# Side-chain substitutions in a minibinder against a DUF7282 protein

The target is a DUF7282 domain-containing protein from Gammaproteobacteria, or possibly one domain of it: MKFRTLPLVLAMTGVAGFVIAAEKAAIEVSPQPAGSEITVDSVTVPDDGFVVIHASDEHGNIIAPQSIGYSAVKSGTQEDVSVSLDEEVASGDKVFVMLHEDTGEKGTYEFGVDRTDVDVPVIQDGKPVIAPMDIE

The starting minibinder is: NEEEDEAMAPYLMRVYRRSRAAYERLMDRAERMPLDEDAEDSKIMVLIYFTGAALFIEQLEAGDRSILPSLERTLEILERWLDRFEANLDALQ

Folding the sequences together gives this model.
Amino acid sequence: MKFRTLPLVLAMTGVAGFVIAAEKAAIEVSPQPAGSEITVDSVTVPDDGFVVIHASDEHGNIIAPQSIGYSAVKSGTQEDVSVSLDEEVASGDKVFVMLHEDTGEKGTYEFGVDRTDVDVPVIQDGKPVIAPMDIE
Amino acid sequence: NEEEDEAMAPYLMRVYRRSRAAYERLMDRAERMPLDEDAEDSKIMVLIYFTGAALFIEQLEAGDRSILPSLERTLEILERWLDRFEANLDALQ
């Protein structure tokens, strides 16, 4: 009996199933308590960027380009990202968590009512990276 | 150049008015039907860039021509998202 087939079988272990795709930009949220601070469970960005919070109007639509809070994030995955809000959010409100690039002055979020050409929304697979978040 | 800048503002005002007409029509359609994720995502991008374009238009009307390159880039992006939003709405019908 020849023992030469074990190395060949070993070459088939697990490596054929590896994922080549880079980590995609993503947001994970859970409901957050009312107040002036929220936590985003997880954000993944391909490059340094911002996690940005938008309020909703009386119809539940996102209010943009103005935001109510942001936090700088480093490339890769950050967990439990805290964001201070410029206004309080109440139980029953909905907010939108959105990823933006950091392409202007580094560390300074410049996207807003007077500028929409720097720190623009991150696009992943042809779509913005947005997550609705319920306020309890 | 000054002659090119003088022609650019009227041109971009026409593009803005065309984009505004498309924006109003598509938002009205979207209110009358349930949207899937693709339509919701493109609607959000249209809202963002239309709002940005409208704010640059206000600055232009106030006499600030320094924003013309930003307005041009914003309208270009807006028109692409309007086309995508319309296609996403059409796919639902």

The site combines target strand residues Met98, Pro128 and Ile130 with loops bearing Ile62, Ala64, Pro65 and several residues from Phe111 to Lys127. Binder helix 2 lays Ile44, Met45, Leu47, Ile48, Thr51 and Leu55 along this largely nonpolar surface, while its Glu37, Asp38 and Asp41 form salt bridges with target Lys127. Helix 3 adds Ser70, Trp81 and Arg84.

Every structure and binding outcome here is computed, not measured. Each variant is made from, and compared with, the best design so far, called the parent.

## Helix 2 against the target loops

The pair L47F and F56Y gives an improvement in predicted affinity over the starting design. Binder Phe47 keeps leucine's contact with target Ile62 and adds Ala64. Binder Phe56 only grazes target Asp114 and Thr116, whereas tyrosine hydrogen-bonds to the Thr116 backbone. A hydroxyl plausibly suits this polar loop, but neither substitution is isolated. Both are carried forward.

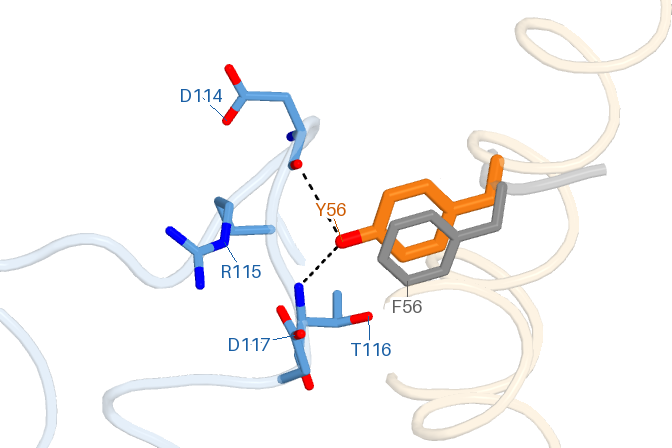
F56Y beside target Asp114 to Asp117, with the old side chain gray, the new one orange and target residues blue. Only one of the repeated predictions is pictured each time, with dashes for its possible hydrogen bonds; the text counts only contacts that most of the models share.

With L55Y, the binder is predicted to bind more tightly than the parent. Leucine rests on target Pro65 and Val113, and tyrosine on Val113 and Asp114, where a ring with a polar tip may better match the mixed surface. Binder Tyr49 also gains target Thr116, while binder Ile48 loses target Met98. L55Y is kept.

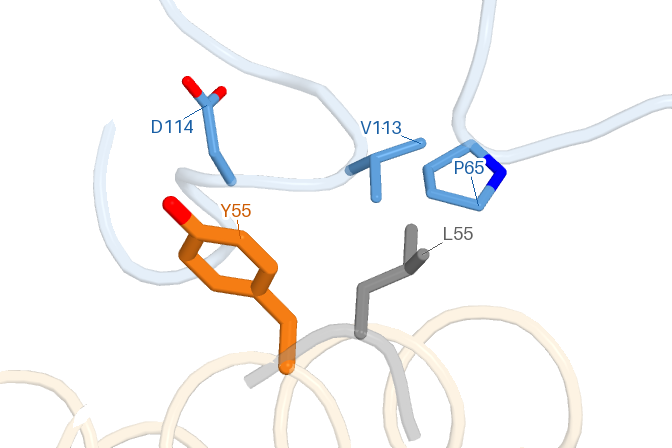
L55Y with target Pro65, Val113 and Asp114.

## Helix 3 and the middle of helix 2

Modelled against the target, W81L shows a large loss in affinity. Binder Trp81 reaches from helix 3 to target Ile123, while leucine makes no stable contact, probably because it is too short. A new hydrogen bond from binder Tyr56 to the target Asp114 backbone does not compensate.

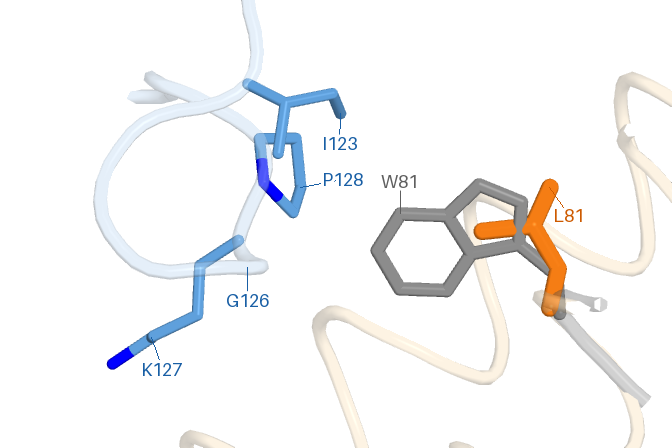
W81L with target Ile123, Gly126, Lys127 and Pro128.

In short, the prediction for M45Y is far worse. Binder Met45 lies against target Pro121 and Pro128, but the tyrosine variant cannot be placed reliably on the target. A rigid ring may not fit where flexible methionine does, although there are no contacts to confirm this.

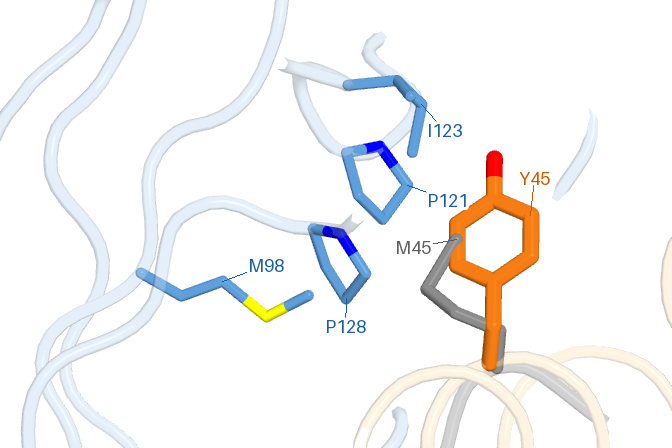
M45Y with target Met98, Pro121, Ile123 and Pro128.

For I48F, predicted affinity declines sharply. Binder Ile48 contacts target Ala64 and Phe111; phenylalanine keeps both and adds target His54, Ile62, Met98 and Pro121. The added contacts do not explain the decline, though the ring may crowd this recess.

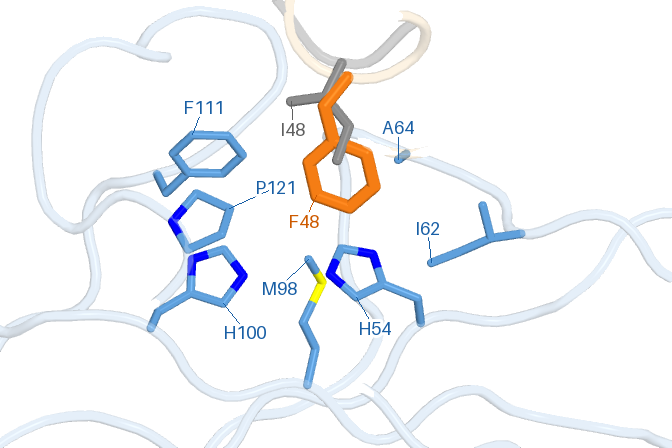
I48F among target His54, Ile62, Ala64, Met98, Phe111 and Pro121.

Y49F brings an improvement in computed affinity over the parent. Binder Tyr49 contacts target Phe111 and Thr116, and phenylalanine extends this to target Val120 and Pro121. Without its hydroxyl, the ring presumably settles more easily against these nonpolar side chains. Y49F joins the parent.

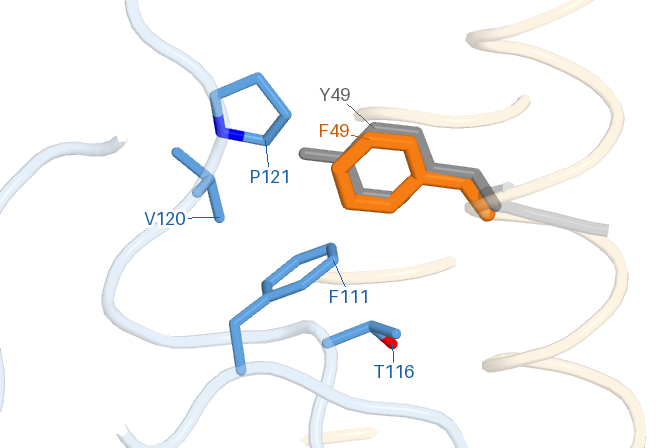
Y49F with target Phe111, Thr116, Val120 and Pro121.

The V46A binder is expected to bind far more loosely than the parent. Binder Val46 has no stable target contact, yet the alanine variant finds no reliable binding position. Interface contacts do not account for this; valine may support the binder's own fold.

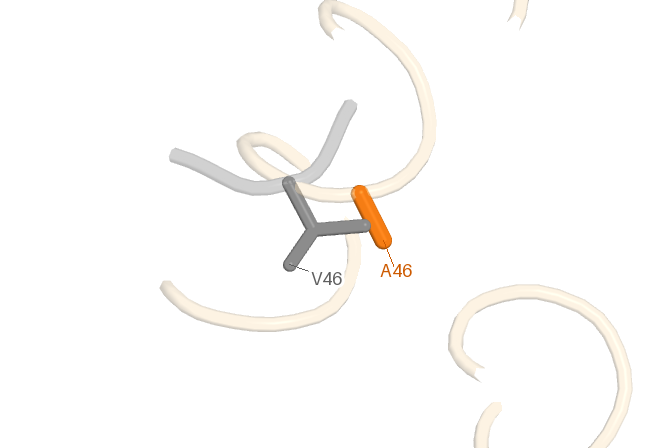
V46A laid onto the parent's pose, with no target residue close enough to draw.

## Position 56 and the preceding turns

Assessed against the target, M45G with Y56Q shows a large loss in predicted affinity. Glycine gives up methionine's packing against target Pro121 and Pro128, and binder Ile44 loses target Ile62 and Ile130. Binder Gln56 trades tyrosine's hydrogen bonds to target Asp117 and the Thr116 backbone for bonds to Thr116 and the Val113 backbone. Lost nonpolar packing is a plausible cause, but the two effects cannot be separated.

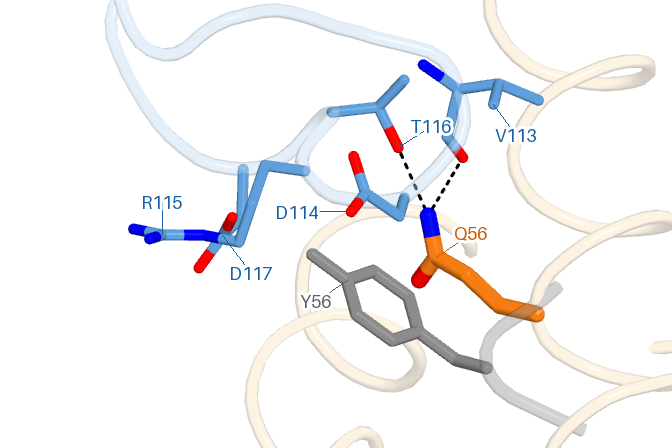
Y56Q beside the target loop from Val113 to Asp117.

T51G with Y56F is, put simply, far worse in the prediction. Binder Thr51 sits on target Pro65, whereas glycine only brushes target Val113. Binder Phe56 stays near the target loop but lacks the hydroxyl for bonding to Thr116 and Asp117. Either loss could matter, as could glycine's tendency to loosen a helix.

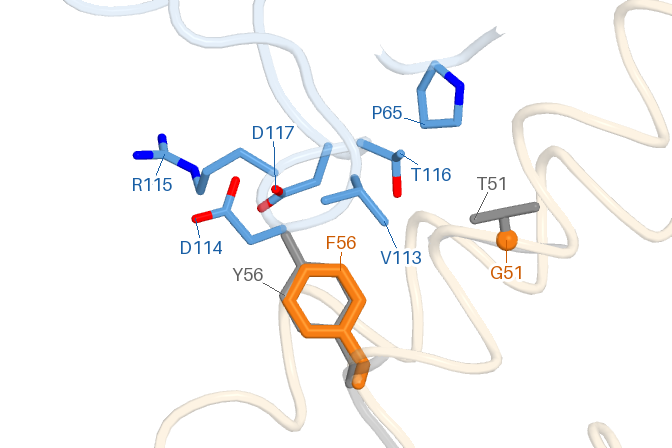
Y56F and T51G with target Pro65 and Val113 to Asp117.

For Y56D, modelled affinity falls steeply. Tyrosine's hydrogen bonds to target Thr116 and Asp117 disappear, aspartate finds no lasting contact, and the binder shifts on the target. The short, negative side chain probably cannot span the gap and may be repelled by target Asp114 and Asp117.

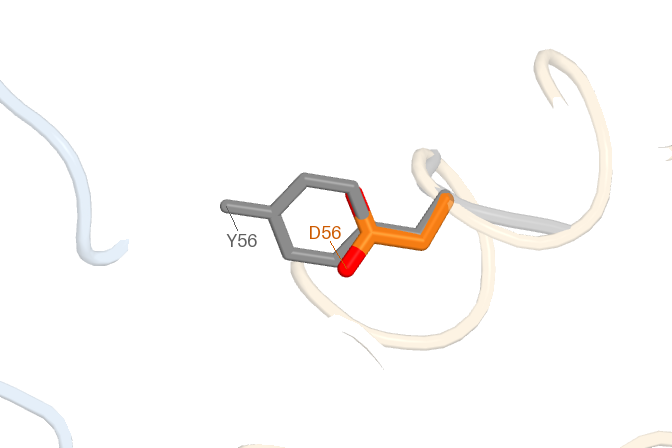
Y56D with the parent laid onto the new pose and no target residue close enough to draw.

## Around positions 48 and 52

Combining I48Y and W81D produces a large decline from the parent's predicted affinity. Binder Tyr48 keeps isoleucine's partners, hydrogen-bonds to target His54 and adds target Pro65, Met98, His100 and Pro121. Binder Asp81 loses tryptophan's contact with target Ile123, and binder Thr51 leaves target Pro65. New bonds from binder Glu40 and Lys43 to the target Ile62 backbone do not offset the damage, which could come from either substitution.

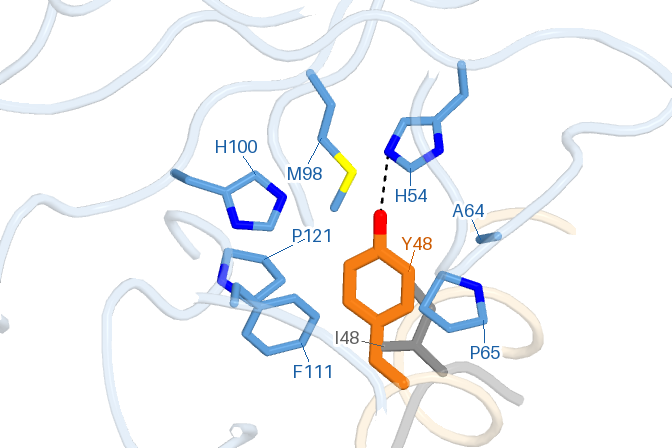
I48Y in the double variant, with target His54, Pro65, Met98, His100 and Phe111.

G52N is predicted to leave the binder far more loosely bound than the parent. Binder Gly52 scarcely meets target Val113 and Thr116, while asparagine hydrogen-bonds to both. However, binder Phe49 loses target Val120 and Pro121, and binder Tyr56 exchanges its bond to the target Thr116 backbone for one to Asp114. A side chain here seems to displace its neighbours from better contacts.

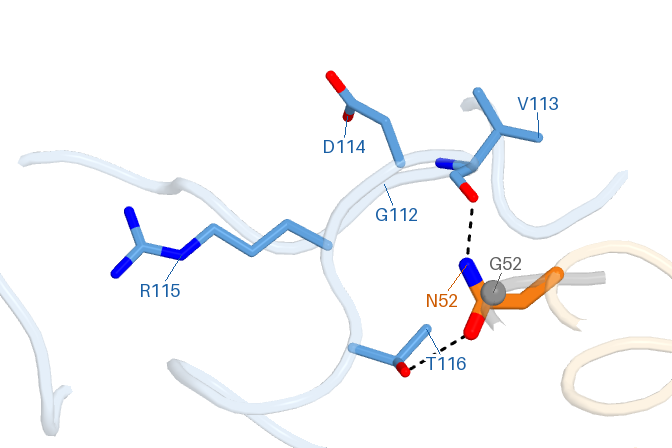
G52N beside target Gly112 to Thr116.

I48Y alone, modelled against the target, gives a large loss in affinity. Beyond isoleucine's contacts with target Ala64 and Phe111, tyrosine again bonds to target His54 and presses on the surrounding residues. It is therefore harmful even with binder Trp81 intact, which suggests that this recess accommodates aromatic rings poorly.

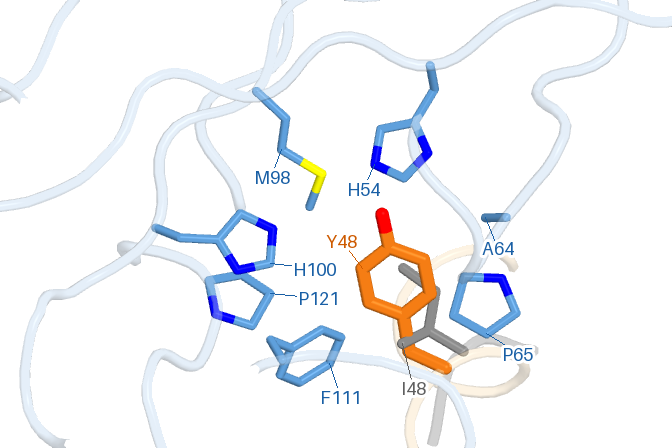
I48Y alone, with target His54, Ala64, Met98, His100 and Phe111.

## The rim and centre of the interface

In a word, the prediction for F47L with R84V is better. Binder position 47 only skims target Ala64 with either side chain. Binder Val84 makes no stable contact, giving up arginine's hydrogen bond to the target Gly126 backbone, while binder Ile48 gains target Pro65. That packing may help, but the contacts do not clearly explain the gain or assign it to one substitution. Both are carried forward.

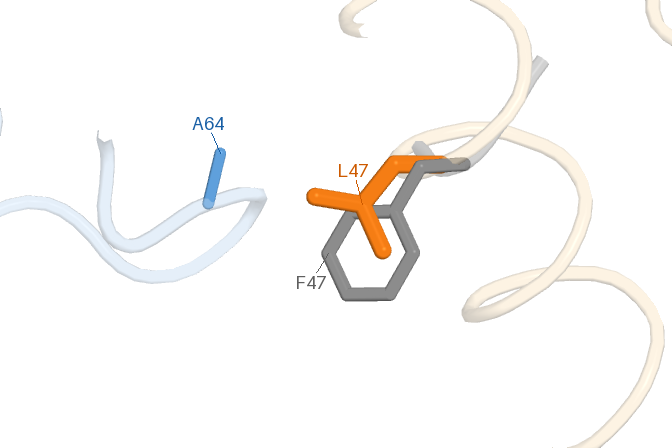
F47L beside target Ala64.

For I48L with G52A, computed affinity drops sharply. Binder Leu48 retains target Ala64, Pro65 and Met98 but loses Phe111. Binder Ala52 now rests on target Val113, and binder Phe49 and Tyr56 lose the same contacts as with G52N. This resemblance points to crowding at position 52, although leucine may also contribute.

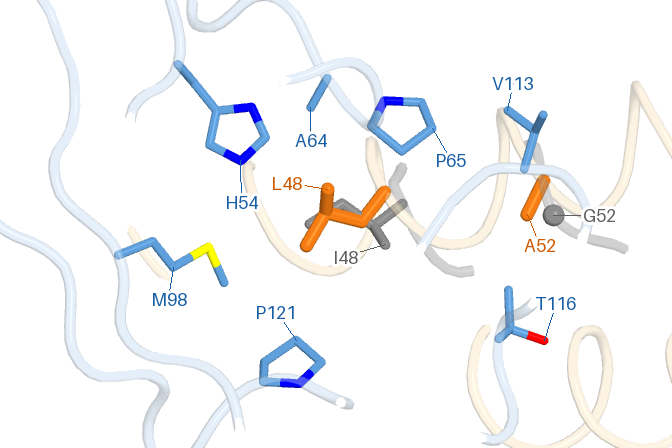
I48L and G52A with target Ala64, Pro65, Met98, Val113 and Thr116.

D41N with I48R marks a large decline in predicted affinity from the parent. Binder position 41 touches target Pro128 either way. Binder Arg48 hydrogen-bonds to target His54 and His100 but loses isoleucine's packing on target Ala64 and Pro65. Burying a charge in this largely nonpolar recess is probably costly, though arginine is not tested alone.

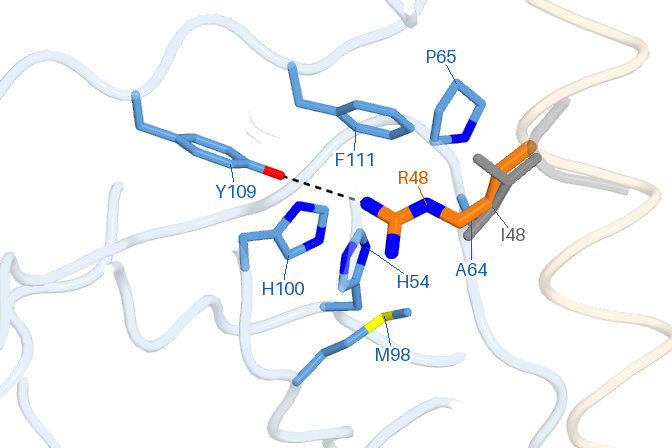
I48R among target His54, Ala64, Pro65, Met98, His100 and Phe111.

Made in the current parent, I48F is expected to bind more loosely. Compared with isoleucine, the ring gains target His54 and Pro121 and loses target Pro65. The penalty is smaller than before, but again suggests that shape matters more here than breadth of contact.

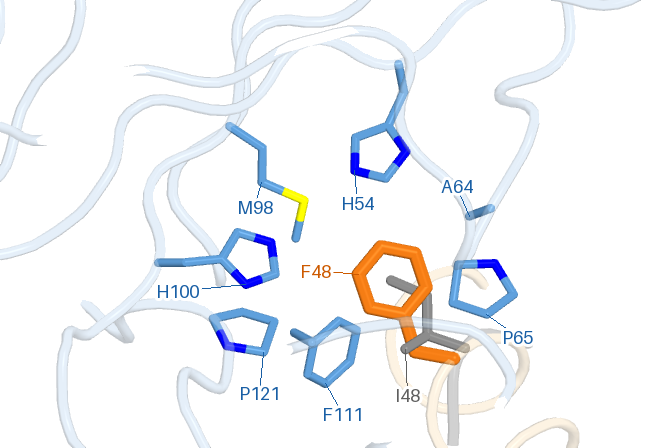
I48F with target His54, Ala64, Pro65, Met98, Phe111 and Pro121.

Evaluated against the target, D38N with Y55L shows a loss in predicted affinity. The salt bridge from binder Asp38 to target Lys127 becomes a hydrogen bond, and binder Leu55 keeps target Val113 but loses Asp114. The result agrees with the earlier gain from L55Y and leaves the contribution of the charge unresolved.

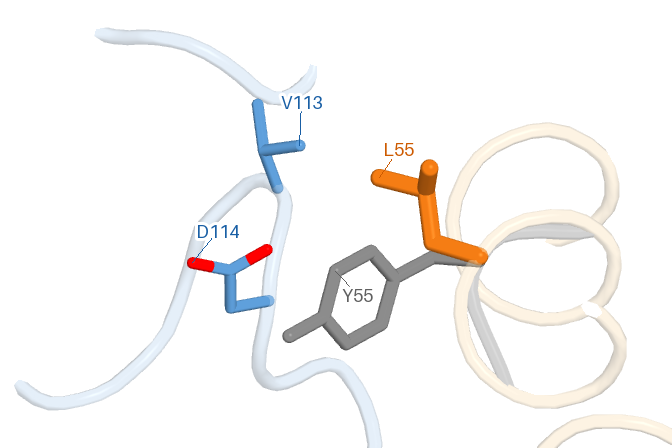
Y55L with target Val113 and Asp114.

The prediction for G52L is, in brief, far worse. Where glycine hardly contacts the target, leucine presses on target Phe111, Gly112, Val113 and Thr116. Binder Phe49 loses target Thr116 and Val120, and binder Tyr56 loses its bond to target Asp117. As with asparagine and alanine, added bulk appears to disturb the close fit of helix and loop.

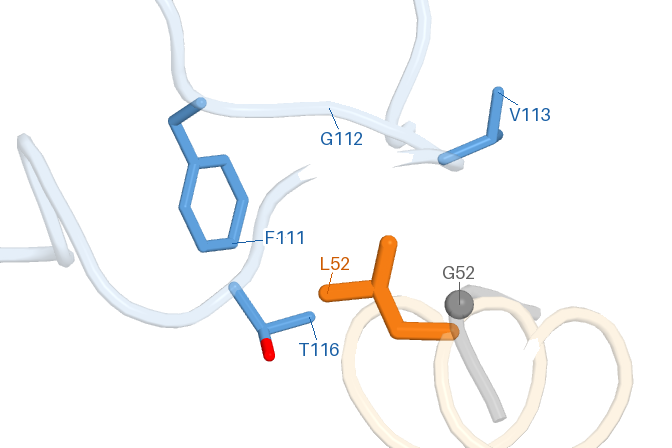
G52L with target Phe111, Gly112, Val113 and Thr116.

## The whole interface

The best design carries Y49F, L55Y, F56Y and R84V, with position 47 back to leucine. It ranks far above the start, and its interface is predicted with confidence.

Its sequence is: NEEEDEAMAPYLMRVYRRSRAAYERLMDRAERMPLDEDAEDSKIMVLIFFTGAAYYIEQLEAGDRSILPSLERTLEILERWLDVFEANLDALQ

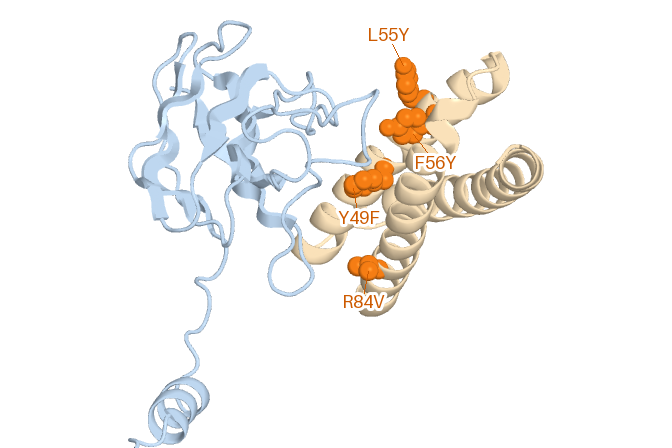
The final complex, with the target pale blue, the binder pale orange and side chains that differ from the start as orange spheres.

The predictions favor a closely fitted nonpolar face on binder helix 2: Ile44 on target Ile62 and Ile130, flexible Met45 on target Pro121 and Pro128, compact Ile48 among target Ala64, Pro65, Met98 and Phe111, and Phe49 reaching target Val120 and Pro121. Along the target loop from Val113 to Asp117, they favor binder tyrosines at 55 for packing and 56 for hydrogen bonding, with glycine at 52 leaving room. They also favor the binder's large Trp81 against target Ile123 and Pro128, and its Val46 despite the lack of stable contact. Binder Asp38 near target Lys127 and binder Thr51 on target Pro65 are reasonable to retain, though each is changed only in a pair.

The predictions disfavor aromatic rings at binder position 48, and probably a charge there, along with tyrosine at 45, added bulk at 52, aspartate at 56 and smaller residues at 46 or 81. At 48 and 52 especially, additional contacts do not translate into tighter predicted binding.